# Mutations in a minibinder directed at a nuclear transport factor 2 family protein

The target is a nuclear transport factor 2 family protein from Flavobacteriaceae, or possibly one domain of it: MKKLTLTILTLATLLLASCDTKKIEVLSDQDKATIKTEVEVVINQIIENSEAGNFEKATEPYLNSPEFIAISNGVVANYTGYIKSNKEYFGAVAHQKYNETNILFTYIDKKNVIMTYIGTGHATFKDKQQFKIDPFAATLVFKKIDDSWKVTYSNEFATITPVAEDSTNTK

The starting design is a 63-residue minibinder: FPSRYNLVDAIAKIIKEEGDEDLLEEFLEAVDEFDDDDDDDGSFYFSEIFSEVMRRLRRRRRQ

The site combines a hydrophobic patch (target I46, I47, Y89, Y98 and F136) with polar residues such as S72, N73, S85, E88 and E156. The binder meets these with its N-terminal loop and helix 1, while helix 3 lies against target A92, F125, Q129 and F131.

All structures and effects on binding are computed, and none has been tested experimentally. Each step mutates the best design so far, called the incumbent.

## Y5Q

Due to Y5Q, the predicted interaction is undermined. The helix 1 tyrosine rests on target S72, V75 and S85, whereas the glutamine variant cannot be placed reliably. Losing the ring's broad packing surface may be the cause. The starting design stays.

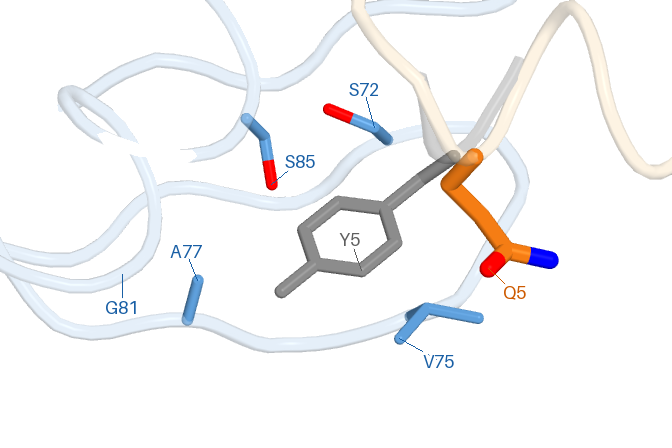
Y5Q beside target S72, V75 and S85, with the old side chain gray, the new one orange and target residues blue. The close-ups each come from a single predicted structure, whose polar contacts are dashed; the text follows the consensus of the predictions, so the two can differ.

## S3N/Y5Q

Relative to the incumbent, S3N/Y5Q makes the modeled interaction stronger. In the N-terminal loop, serine merely touches target S85, while the longer asparagine hydrogen-bonds to S72, S85 and E156 and contacts N86. Binder Q5 keeps target S72 and V75 and gains a backbone hydrogen bond with S85. Since Y5Q alone fares worse, the recovery is attributable to S3N, probably through its amide's new bonds. Both mutations are carried forward.

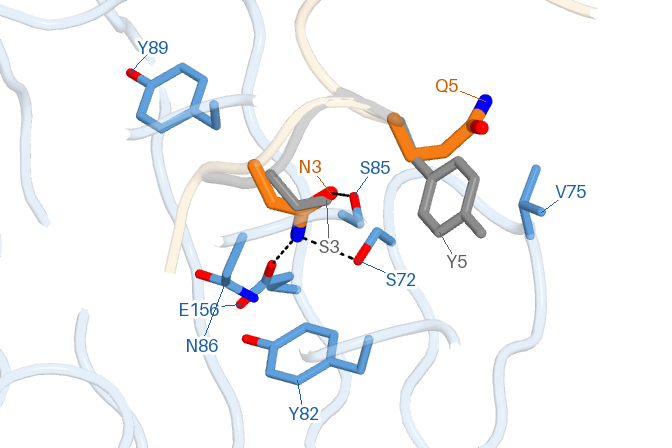
S3N/Y5Q among target S72, V75, S85, N86 and E156.

## F1M/R4A/Q5N

F1M/R4A/Q5N is flagged by the prediction as probably looser than the incumbent. Methionine keeps target I46 but exchanges I47, Y98, Y117 and F136 for S50, A58, Y62 and F90. In helix 1, alanine gives up the salt bridge to target E88, and the shorter asparagine no longer reaches target S72. Any of these losses could matter, and the set is dropped.

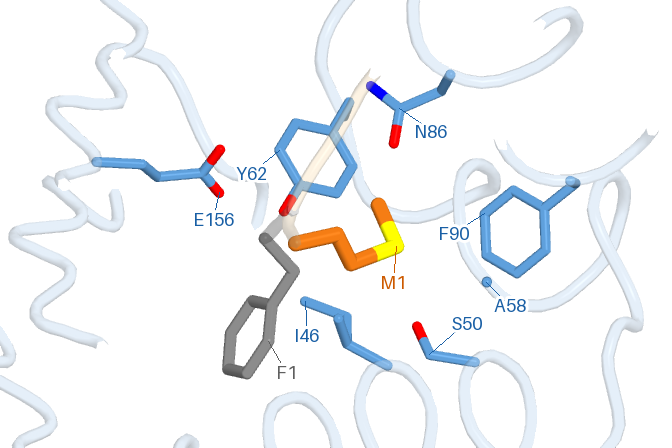
F1M near target I46, S50, Y62 and F90.

## F1I/R58T

The modeled interface after F1I/R58T is plausibly much less stable. Binder F1 normally fills the hydrophobic patch, and R58 in helix 3 hydrogen-bonds to target Q129. A branched isoleucine may replace the flat ring poorly, but no dependable bound arrangement emerges to show this. Neither mutation is kept.

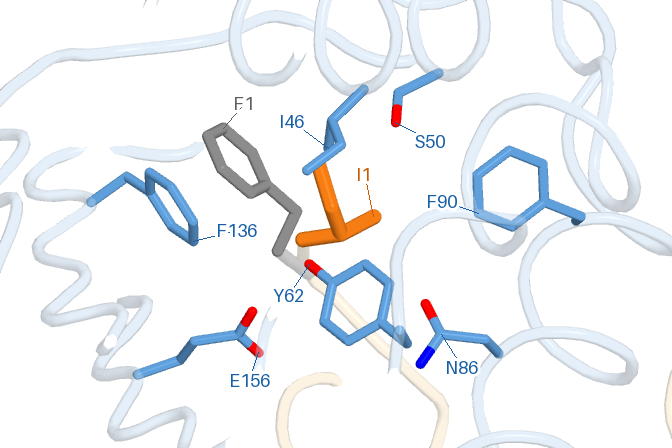
F1I near target I46, Y62 and F136.

## P2Q/L7W/R62Q

Due to P2Q/L7W/R62Q, the computed interaction is undermined. Glutamine loses the proline's contact with target Y98, and three nearby hydrogen bonds to target Y82 and S85 disappear. Tryptophan in helix 1 reaches beyond target F125 to Y89, A123, F131, I133 and I160, while binder position 62 has no lasting contact either way. Broader packing apparently fails to offset a disturbed N-terminus, and the incumbent stands.

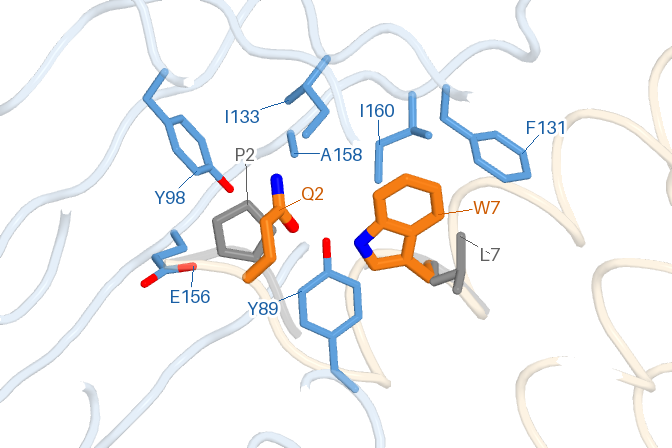
P2Q/L7W with target Y89, Y98, F131 and I133.

## F1H/P2S

Relative to the incumbent, F1H/P2S makes predicted binding far weaker. The original pair covers target I46, I47, Y89, Y98, I133 and F136, and the variant finds no convincing placement. Two more polar side chains probably suit this nonpolar surface badly. Both are discarded.

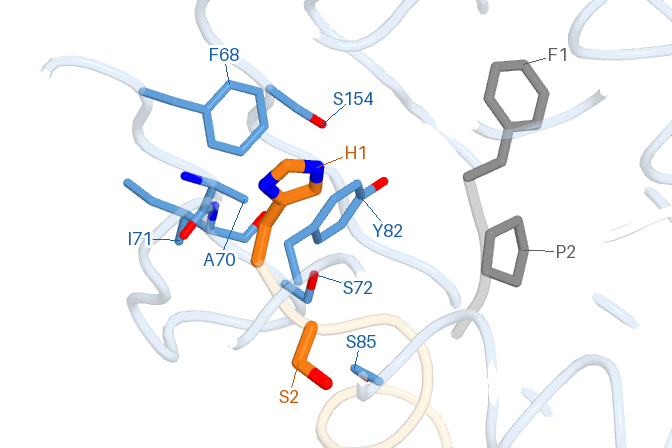
F1H/P2S, laid onto the earlier design's pose, near target F68, S72, Y82 and S85.

## P2Y/I14T/F34Y

P2Y/I14T/F34Y is predicted to be much looser than the incumbent. Beforehand, binder P2 sits among target aromatics, I14 in helix 1 touches target P162, and F34 in helix 2 grazes target K84 and E88. Tyrosine may be too bulky for position 2, but the resulting complex is too uncertain to assign a cause. The set is dropped.

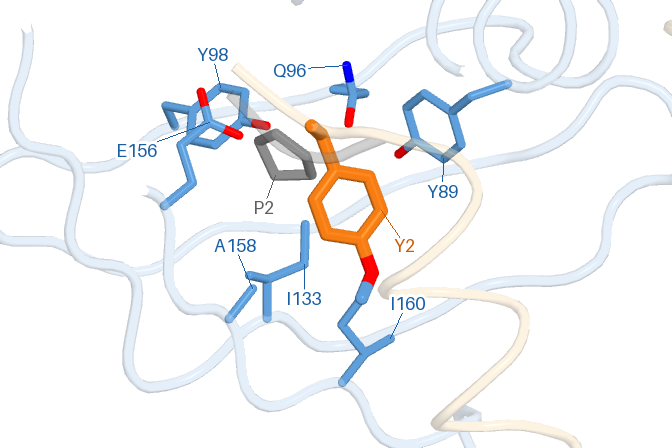
P2Y among target Y89, Y98 and I133.

## N3Y/D40E

The computed interface after N3Y/D40E is plausibly far less stable. Tyrosine removes the compact amide that bonds to target S72, S85 and E156, while glutamate lengthens a loop residue paired with target K87. As D40E preserves charge, N3Y is the likelier cause, though no reliable structure confirms it. The incumbent remains.

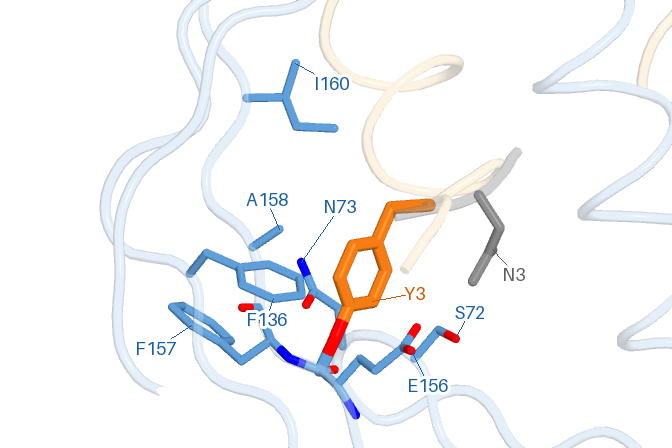
N3Y near target S72, N73 and E156.

## A10K/S51N

Due to A10K/S51N, the predicted interaction is weakened. Lysine in helix 1 touches target I160, as alanine does. Asparagine in helix 3 loses the serine's hydrogen bond to target D127 and only brushes Q129. Binder M54 and R58 also release target Q129, although binder S47 picks up the bond to D127. Helix 3 may settle less favorably, and the pair is not retained.

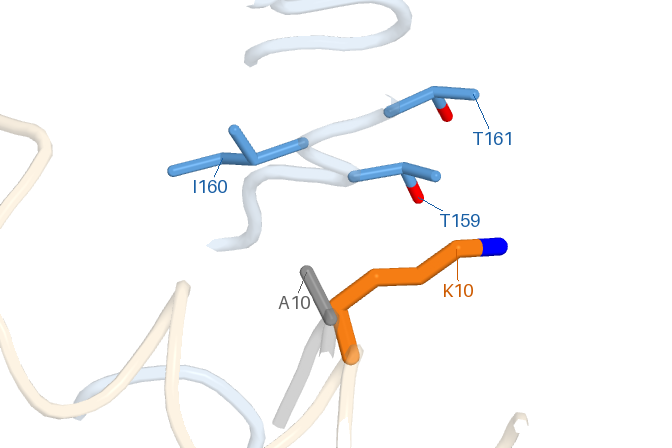
A10K beside target T159, I160 and T161.

## F1M/D9A

Relative to the incumbent, F1M/D9A makes the modeled interaction far weaker. The binder loses both its N-terminal ring and the helix 1 carboxylate that hydrogen-bonds to target N73, and its position becomes uncertain. Removing two attachments together may explain the large decline. Neither mutation is kept.

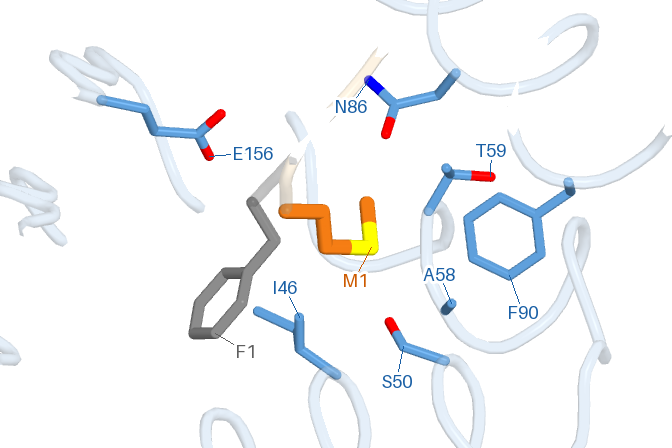
F1M with target I46, S50, A58 and F90.

## S43G

The predicted interface after S43G is plausibly as stable as before. Serine in helix 3 leans on target E88, whereas glycine only skims K87, E88 and G91. This side chain seems to contribute little, and the incumbent keeps its serine.

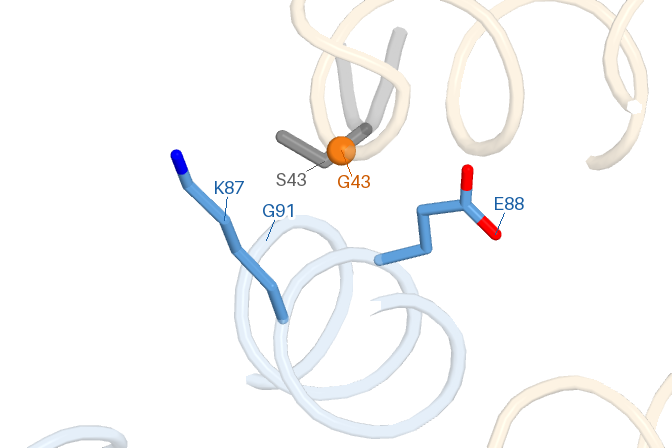
S43G opposite target K87, E88 and G91.

## P2N

P2N is flagged as probably looser in the modeled complex. Asparagine leaves the proline's partners, target Y89, Y98, I133 and F136, for the polar S85 and N86. Binder N3 in turn loses its hydrogen bonds to target S72 and S85. This single mutation suggests that an amide here both abandons hydrophobic packing and competes with its neighbor. Proline stays.

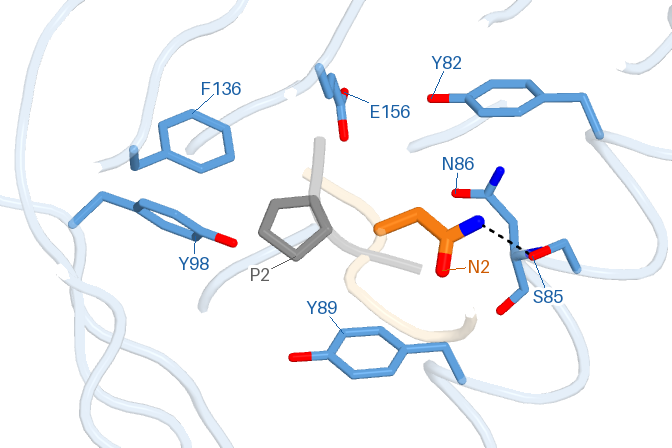
P2N among target S85, N86, Y89 and Y98.

## P2V/I14E/R59E

Due to P2V/I14E/R59E, the computed interaction is reinforced. Valine preserves the proline's packing and adds a backbone hydrogen bond to target Y98, while binder F1 now also reaches target A138 and L140. Binder E14 touches target P162 as isoleucine does, and position 59 in helix 3 has no persistent partner in this comparison. A small hydrophobe free of proline's ring constraint may seat the loop better, though valine is never tested alone. All three mutations enter the incumbent.

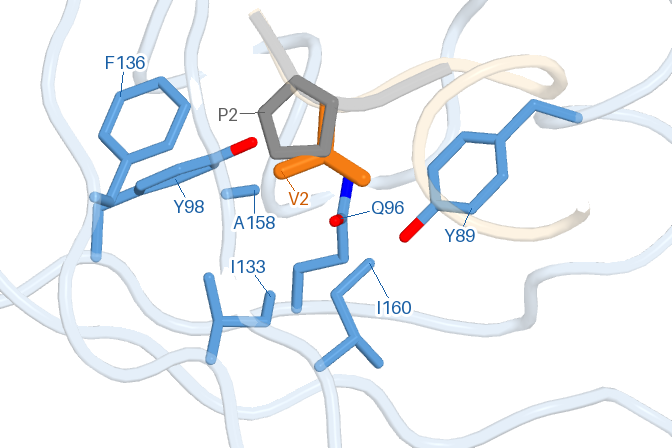
P2V among target Y89, Y98, I133 and F136.

## F1M/L7V/R58I

Relative to the incumbent, F1M/L7V/R58I makes expected binding far weaker. Methionine packs against only target I46 and S50, and the shorter valine in helix 1 loses target F125. Isoleucine touches target P162 but cannot reproduce the arginine's hydrogen bonds to Q129 and V163 or its salt bridge to E165. Losses in three regions probably add up, and the set is discarded.

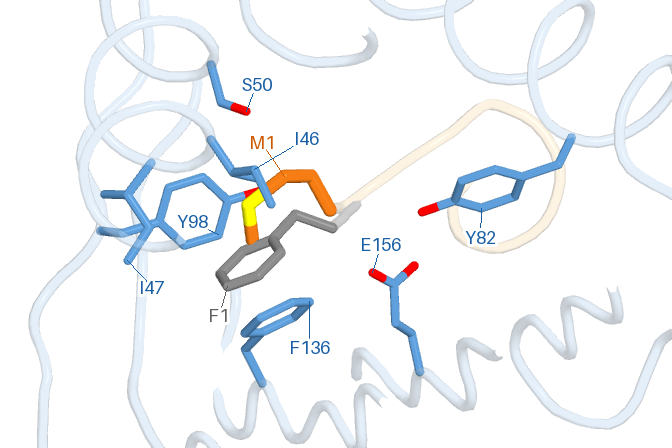
F1M near target I46, S50, Y98 and F136.

## F34L

F34L is predicted to be much tighter than the incumbent. Phenylalanine in helix 2 scarcely meets target K84 and E88, whereas the leucine variant forms a backbone hydrogen bond with K84. Binder F46 and F50 also gain target A92 and Q129, respectively. These modest changes do not fully explain so large a gain, although a smaller side chain might let the helices settle better. F34L is carried forward.

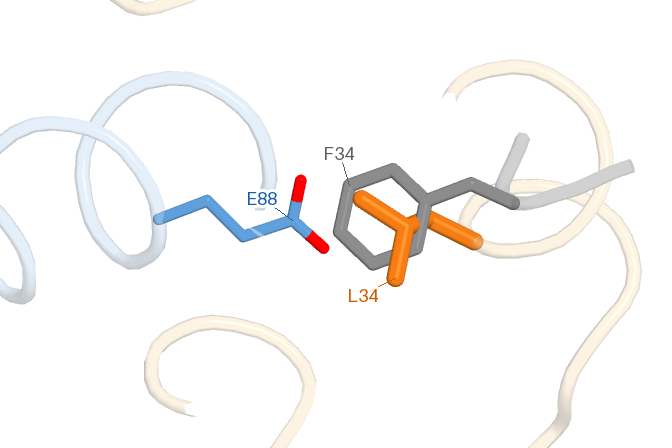
F34L near target E88.

## K13R/S47F

The modeled interface after K13R/S47F is plausibly as stable as before. Arginine in helix 1 just reaches target T159, where lysine has no regular partner. Phenylalanine in helix 3 keeps target A92 and adds K126 and D127, but binder L7 loses target F131. The changes may cancel, and the incumbent stands.

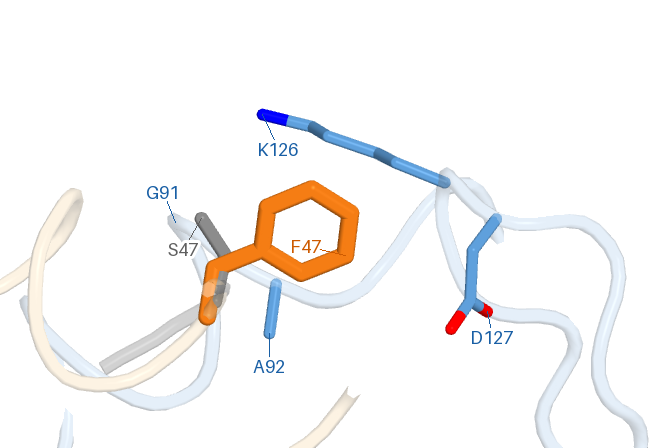
S47F beside target A92, K126 and D127.

## F1Y/L7M/D35G

Due to F1Y/L7M/D35G, the predicted interaction is severely undermined. Tyrosine hydrogen-bonds to target N86 and shifts toward Y62 and F90, leaving I47, Y117, F136, A138 and L140. Methionine trades target Y89 for I160. Glycine removes a like charge near target E88 but may loosen helix 2. The added hydroxyl perhaps draws the ring from its hydrophobic seat, though the three effects are not separated. None is kept.

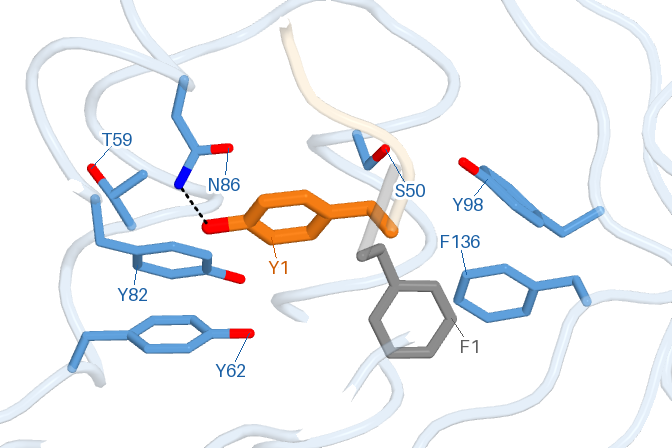
F1Y among target Y62, N86, Y98 and F136.

## P2V/S3N/Y5Q/I14E/F34L/R59E

The best design carries these six mutations and is predicted to bind far better than the start: FVNRQNLVDAIAKEIKEEGDEDLLEEFLEAVDELDDDDDDDGSFYFSEIFSEVMRRLRERRRQ

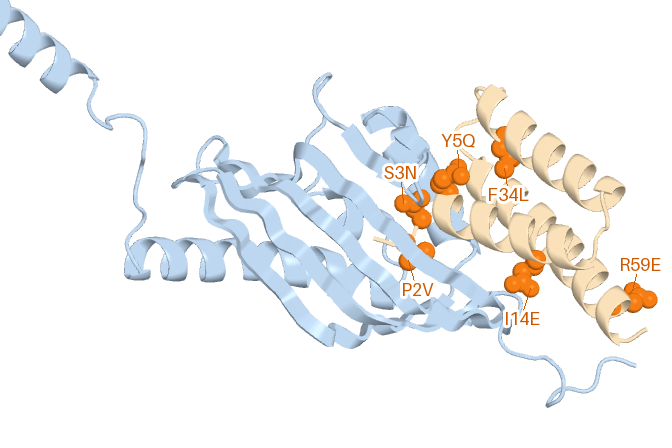
The whole final complex, with the target pale blue, the binder pale orange and the mutated side chains as orange spheres.

## What the target asks of a binder

The predictions favor a closely fitted N-terminal loop: phenylalanine at position 1 against target I46, I47, Y98 and F136, a small hydrophobe such as valine at 2, and asparagine at 3 bonding to target S72 and S85. In helix 2, they favor leucine over phenylalanine at 34.

The best model also retains binder R4 against target E88, D9 against target N73, L7 and F50 against target F125 and F131, S51 against target D127, and R58 against target Q129 and E165, although no step isolates their contributions. Binder positions 13, 43 and 47 appear tolerant of the mutations tried.

The predictions disfavor polar or bulky residues at position 2, a large ring at 3, and glutamine at 5 without asparagine at 3. Every variant replacing binder F1 also fares worse, though always alongside other mutations. Overall, the models favor preserving the loop's packing and hydrogen bonds over adding bulk elsewhere.